# Reshaping a minibinder against a phosphoesterase

Our target is a phosphoesterase from an unclassified member of the Actinomycetota, possibly a single domain of it: MSRRRSMAKEESSVRIGVISDTHGYLDPGVLEVFAGVDHIIHAGDVMDARILARLATLAPVTAVAGNMDEGKLGRLPREVAGRVDGVSFVVGHKRKRLLKRLAQGKIDGFGKHDLPGLVVTGHDHLPAVEWVDGTLFLNPGSASAPHYEDDDPTVAVVESGRAGLDVRFVRLARRAGEGS

We start from this 69-residue minibinder: MSNYTIERKTMKNRYGEEQPVFIVISDGKELARVGLDDDGEPRLIPISMKVTPELHDAIMARVERLLRQ

Backbone model:
Amino acid sequence: MSRRRSMAKEESSVRIGVISDTHGYLDPGVLEVFAGVDHIIHAGDVMDARILARLATLAPVTAVAGNMDEGKLGRLPREVAGRVDGVSFVVGHKRKRLLKRLAQGKIDGFGKHDLPGLVVTGHDHLPAVEWVDGTLFLNPGSASAPHYEDDDPTVAVVESGRAGLDVRFVRLARRAGEGS
Amino acid sequence: MSNYTIERKTMKNRYGEEQPVFIVISDGKELARVGLDDDGEPRLIPISMKVTPELHDAIMARVERLLRQ
């Protein structure tokens, strides 16, 4: 009961866990990082349906198919448009394909002149942000196989507030946290 | 606000290719990187700071000029 009163004092915010390119491995640390989020977006190359089931124990999951998911996970869509409270989003695995479909008006509710608040992609394994006309483009990186050889895997957490969207990248230790 | 330098270095990607990476530094600390995605486009990678849209655009403009050298 007291926790709800604290939230009322600070104005509620939306927290979205963003993960991609797990390639069949879900680092246990992800479950800790995403604890308490309102929604989870997986941007593709899942490669094991049990990953989605484990993430779903934390929050509702939106997932799309990556190029490696065909034949393994059945009927994941290639893109999804959705909304978490006041945060609109579109997710697709490959950035070029998704942008082309947005520009062609093929994604319900959005187009090149009416982008969502958040666009999520994967594929490159490169954690990255870009702002285009107030829209946050986000790649969370790969949760298992980073773009650079000596880098750590990553996920991201997006938090909404009155000033817009904030993104925090979280590095996952390949051999789990050493201090525990 | 914009008191940073950009240092070019090389890092090996997951394909074994050496690629330019631009390290954004202020007061001796790495704030962000700019690296190339699979299509060769530069992308901003926040490390230790929140990057506003204005800062993002300023950094990217500098990096794009460096890439054309």

The site combines a loop from His123 to Pro127, the strand continuing to Trp131, and another loop around His147, Tyr148 and Glu149. Arg95, Lys96 and Phe169 also contribute. Every residue numbered above 69 is the target's.

All structures here are models, so every effect on binding is a prediction. We compare each design with the incumbent, the best so far.

## Pro46Ile + Lys50Glu

Applied to the starting binder, Pro46Ile + Lys50Glu is predicted to be highly detrimental to binding. Isoleucine, in the fourth strand, keeps proline's contacts with the target's Val129 and Phe169, but the charge reversal at loop position 50 removes a salt bridge to Asp166. Either that or losing proline's rigidity could be responsible.

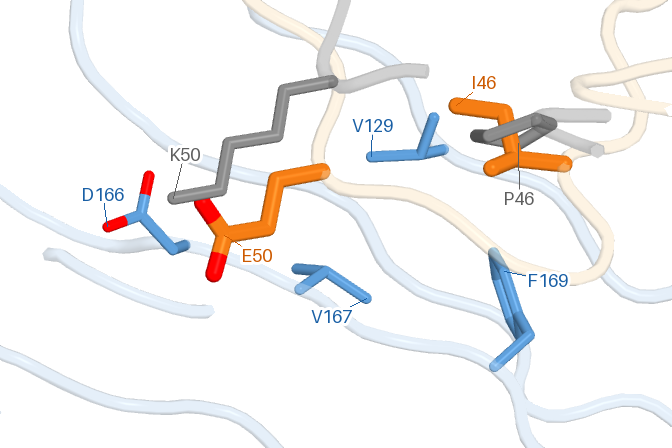
Pro46Ile + Lys50Glu with the target's Val129, Asp166, Val167 and Phe169; old side chains are gray, new ones orange and target residues blue. Each close-up shows one of several predicted models, with close polar atoms joined by dashes; the text goes by what most predictions agree on, which may be fewer bonds.

## Arg43Ser + Val51Phe

Predicted binding by Arg43Ser + Val51Phe trails the incumbent's by a wide margin. Arg43, on the fourth strand, lies against the target's Arg95, Leu126 and Ala128 and forms a salt bridge with Glu130. Little serine holds none of these. Phenylalanine at loop position 51 also loses valine's contact with Trp131.

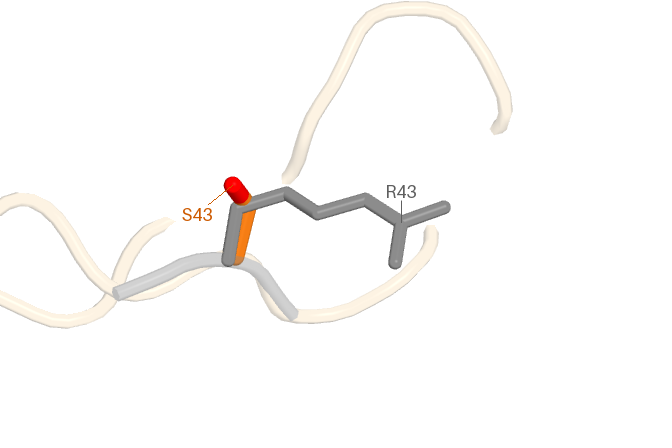
Arg43Ser, with the old binder overlaid on the new pose and no target residue near enough to draw.

## Val21Pro + Val51Thr

The Val21Pro + Val51Thr design is expected to bind much more weakly. Proline gives up valine's contact with the target's Tyr148 and, lacking a backbone NH, may disturb the second strand. The more polar Thr51 only grazes Val129 and Trp131.

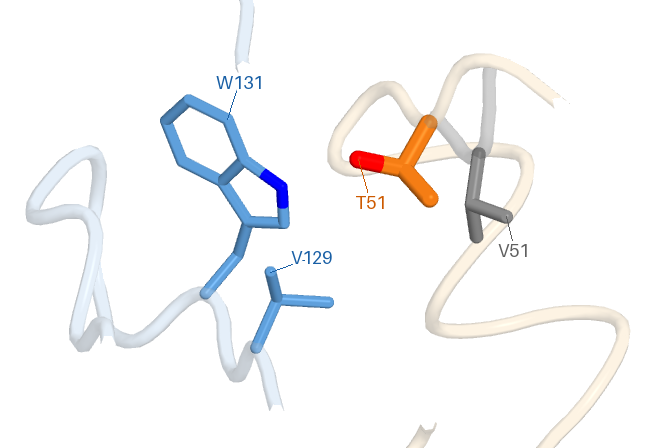
Val51Thr beside the target's Val129 and Trp131.

## Lys12Arg + Ile45Leu

With Lys12Arg + Ile45Leu, we have a predicted better binder. In the first strand, arginine keeps the backbone hydrogen bond to the target's Glu149 and adds a salt bridge to it. In the fourth, leucine stays against Pro127 but trades Leu126 for the aromatic Phe169. Binder Gln19 also gains a hydrogen bond to Tyr148, while Val51 loosens from Trp131. Either change may help, and both enter the new incumbent.

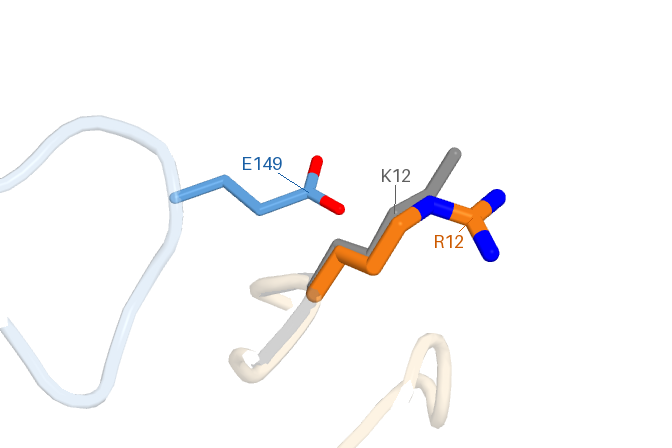
Lys12Arg beside the target's Glu149.

## Met11Trp + Arg43Gln

Met11Trp + Arg43Gln is predicted to harm binding. Tryptophan, in the first strand, touches the target's Tyr148 as methionine does, and Gln19 loses its hold on that ring. Gln43 retains Leu126 and Ala128 but forfeits the Glu130 salt bridge. Removing the positive charge near Arg95 apparently does not compensate for the losses.

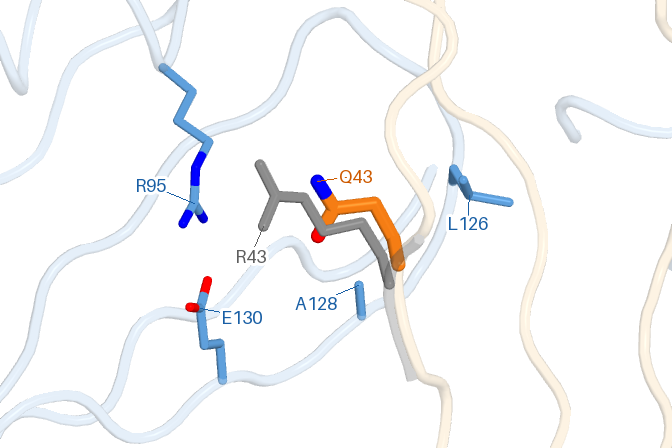
Arg43Gln with the target's Arg95, Leu126, Ala128 and Glu130.

## Tyr15Met + Arg43Val

Modeled binding by Tyr15Met + Arg43Val falls far behind the incumbent's. Loop residue Tyr15 merely brushes the target's His147, and methionine makes no lasting contact. Short, branched valine loses all of Arg43's partners, suggesting that this position needs reach. Binder Arg14 and Gln19 lose hydrogen bonds too.

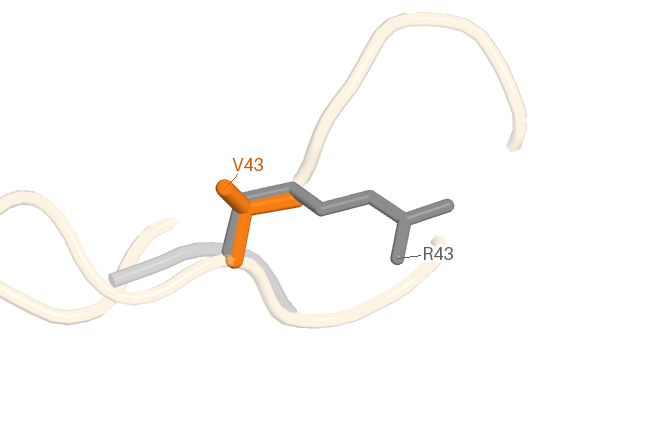
Arg43Val, with the old binder superimposed on the new pose and no target residue close enough to show.

## Asp38Asn + Thr52Val

The Asp38Asn + Thr52Val design will presumably bind on par with the incumbent. Neutral asparagine replaces a loop acid next to the target's Asp124 and hydrogen-bonds to it, while Val52 loses threonine's faint contact with Trp131. The chemistry looks attractive, yet brings no predicted net gain, so the incumbent stays.

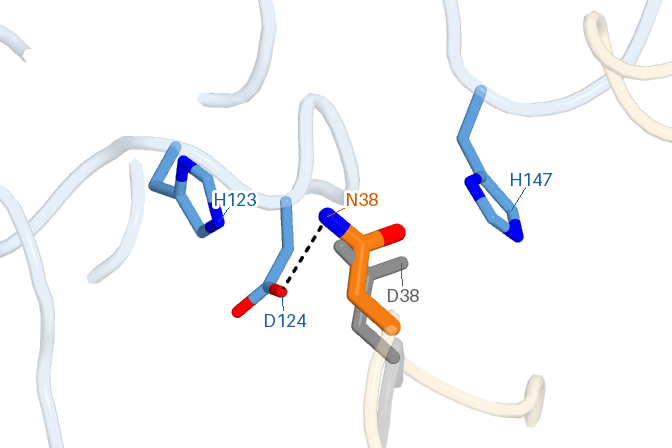
Asp38Asn with the target's His123, Asp124 and His147.

## Gln19Glu + Leu36Arg

Gln19Glu + Leu36Arg gives a binder likely comparable to the incumbent. Glutamate has glutamine's length and preserves the second strand's hydrogen bonds to the target's His147 and Tyr148. Position 36, on the third strand, bonds to the same residues through its backbone, which arginine can also do. We keep neither change.

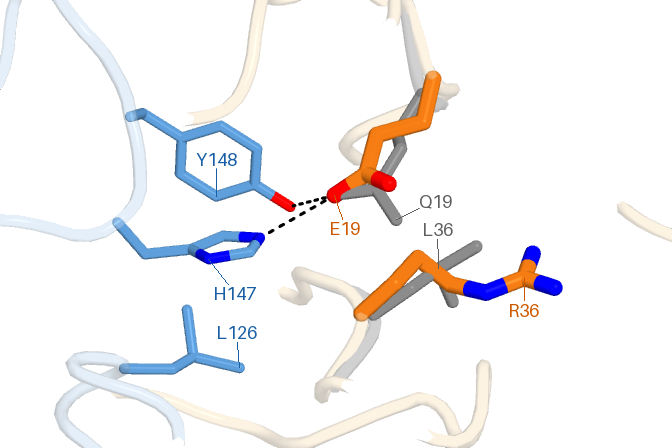
Gln19Glu + Leu36Arg with the target's Leu126, His147 and Tyr148.

## Gln19Asn + Leu45Ile

Gln19Asn + Leu45Ile is predicted to damage binding severely. Asparagine is a carbon shorter than glutamine or glutamate and no longer holds the target's His147 or Tyr148. Restoring isoleucine at 45 exchanges Phe169 for Leu126 again, and Leu36 loses its bond to His147. Both changes may contribute.

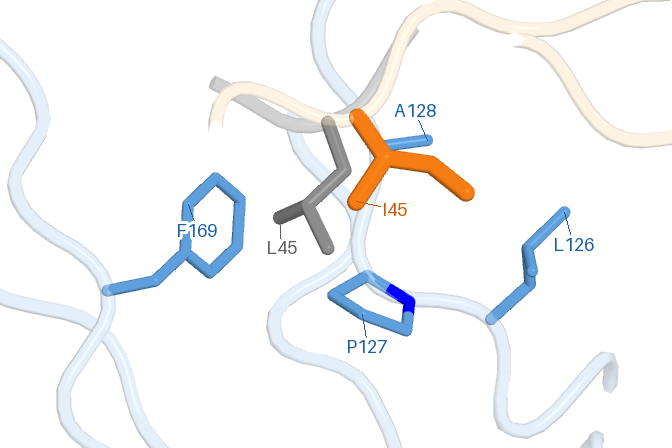
Leu45Ile with the target's Leu126, Pro127, Ala128 and Phe169.

## Leu36Tyr + Asp39Ser

In the model, binding by Leu36Tyr + Asp39Ser lags the incumbent's. Tyrosine keeps the backbone bonds to the target's His147 and Tyr148, but serine at loop position 39 abandons the salt bridge with Lys96. That lost charge pair is the likelier cause, although a bulky ring at 36 could matter too.

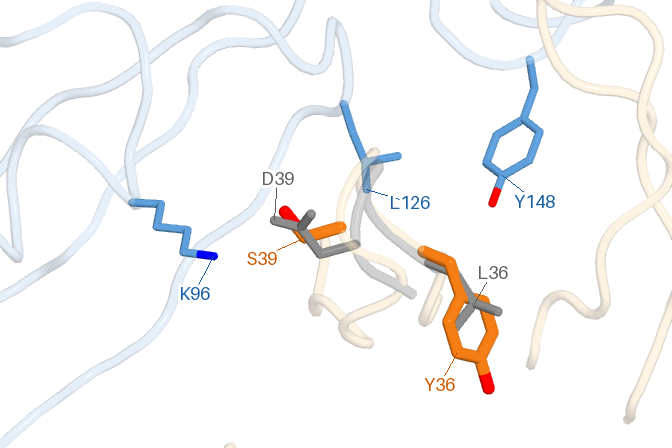
Leu36Tyr + Asp39Ser with the target's Lys96, Leu126 and Tyr148.

## Val51Trp + Pro53Met

We expect Val51Trp + Pro53Met to bind about as well as the incumbent. The large tryptophan reaches the target's Glu130 and Trp131, whereas methionine in the helix loses proline's contact with Trp131. The Gln19–Tyr148 and Lys50–Asp166 interactions also disappear. Gains and losses may cancel, and the incumbent stands.

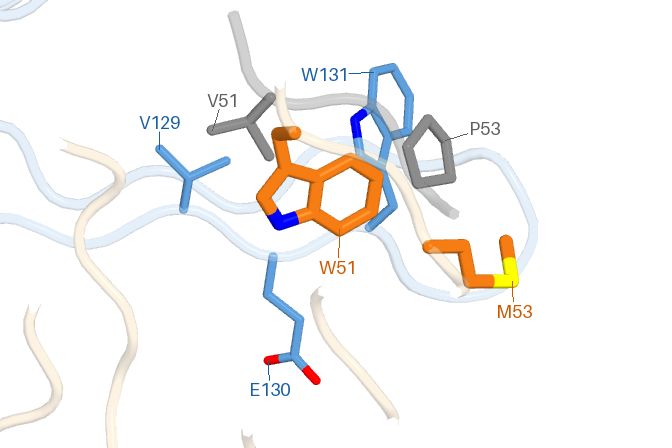
Val51Trp + Pro53Met with the target's Val129, Glu130 and Trp131.

## Asn13His + Pro20Leu

Asn13His + Pro20Leu likely leaves binding about level. In the first strand, histidine keeps asparagine's contact with the target's His147 but not Tyr148, and Leu20 loses proline's light touch on Tyr148. Binder Arg14 and Gln19 shed hydrogen bonds as well. The contacts do not explain why this costs so little, and neither change is adopted.

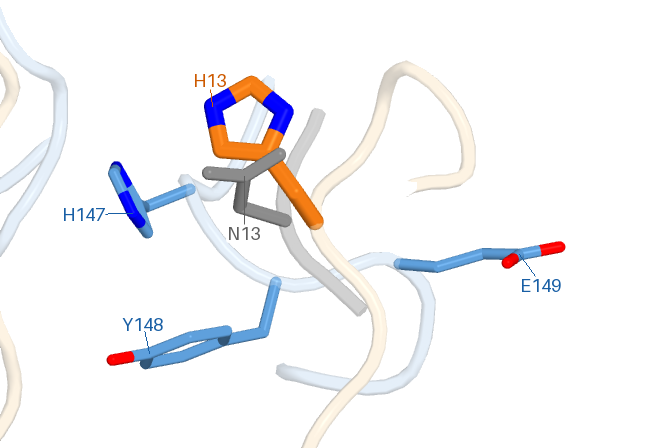
Asn13His with the target's His147, Tyr148 and Glu149.

## Leu45Ile + Ile47Glu

Leu45Ile + Ile47Glu is predicted to be unfavorable for binding. Glutamate at loop position 47 turns a glancing contact with the target's Arg171 into a salt bridge. But Ile45 again misses Phe169, and Gln19 lets go of Tyr148. A new charge pair does not guarantee a better design.

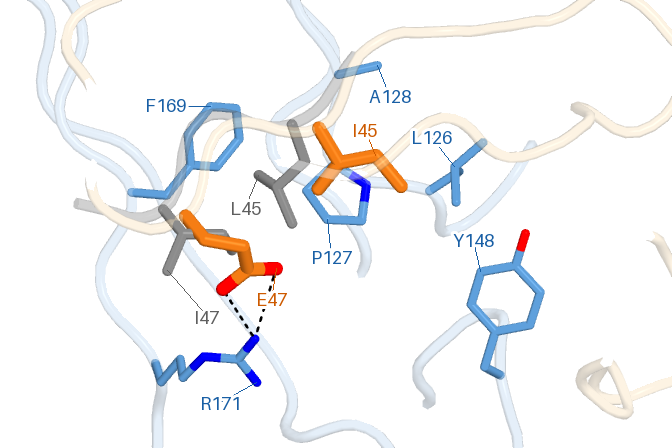
Leu45Ile + Ile47Glu with the target's Leu126, Pro127, Ala128, Tyr148, Phe169 and Arg171.

## Met11Lys + Arg68Ala

Predicted binding by Met11Lys + Arg68Ala surpasses the incumbent's. Lysine's hydrocarbon stem still rests against the target's Tyr148, and its charged tip adds a salt bridge with Asp151. Helix position 68 has no lasting target contact either way, making lysine the more plausible contributor, though it is not tested alone. Binder His56 gains a hydrogen bond to Val129's backbone, and Lys50 loses its salt bridge. Both changes carry forward.

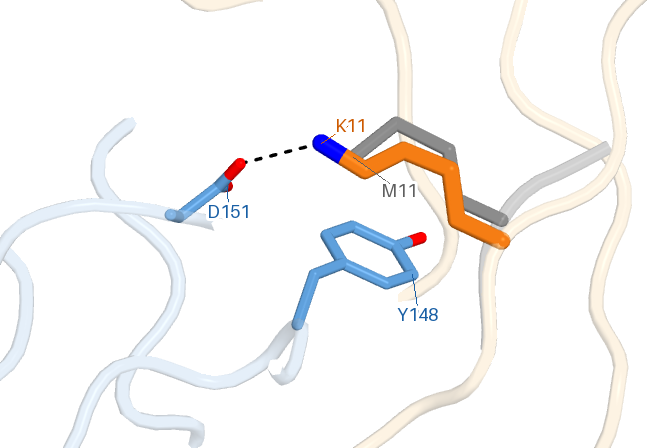
Met11Lys with the target's Tyr148 and Asp151.

## Thr10Glu + Lys29Glu

The Thr10Glu + Lys29Glu design will presumably match the incumbent's binding. Neither strand position holds the target before or after, which may explain why the added negative charge is tolerated. Tyr148 simply trades a hydrogen bond with binder Gln19 for one with Pro20's backbone. The incumbent remains.

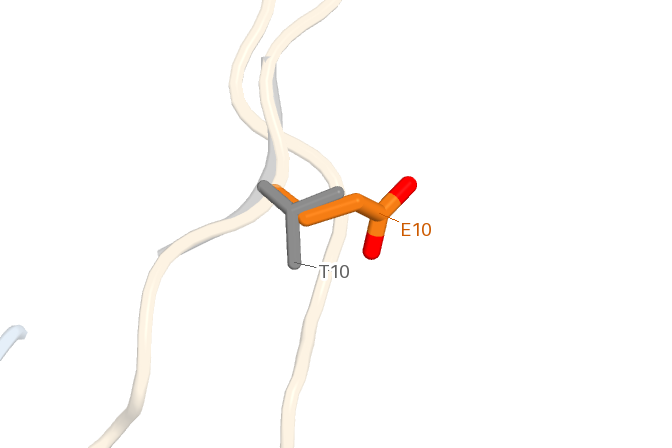
Thr10Glu, with no target residue close enough to be drawn.

## What this target wants

The best design carries Met11Lys + Lys12Arg + Ile45Leu + Arg68Ala and is predicted to bind far better than the start, with a confidently modeled interface: MSNYTIERKTKRNRYGEEQPVFIVISDGKELARVGLDDDGEPRLLPISMKVTPELHDAIMARVERLLAQ

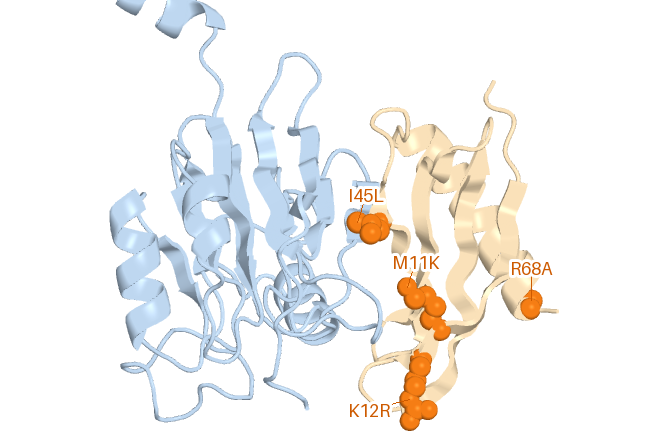
The final complex, with the target pale blue, the binder pale orange and side chains differing from the start as orange spheres.

The predictions favor a binder anchored by backbone hydrogen bonds, from positions 12, 14, 36 and 44 to the target's Glu149, His147, Tyr148 and Val129. Around these they favor long, positive side chains: Lys11 and Arg33 toward Asp151, Arg12 toward Glu149, and Arg43 toward Glu130. The target's Lys96 calls for the opposite charge, supplied by Asp39.

Position 19 appears to need the reach of glutamine or glutamate to bond with His147 and Tyr148. Nonpolar contact comes from Val21 against Tyr148, Leu45 and Pro46 against Phe169, and Pro53 against Trp131.

The models argue against shortening or neutralizing Arg43, shortening Gln19, returning to isoleucine at 45, removing the acid at 39, placing proline at 21, or combining Pro46Ile with Lys50Glu. Because the changes come in pairs, each single-position preference remains an inference.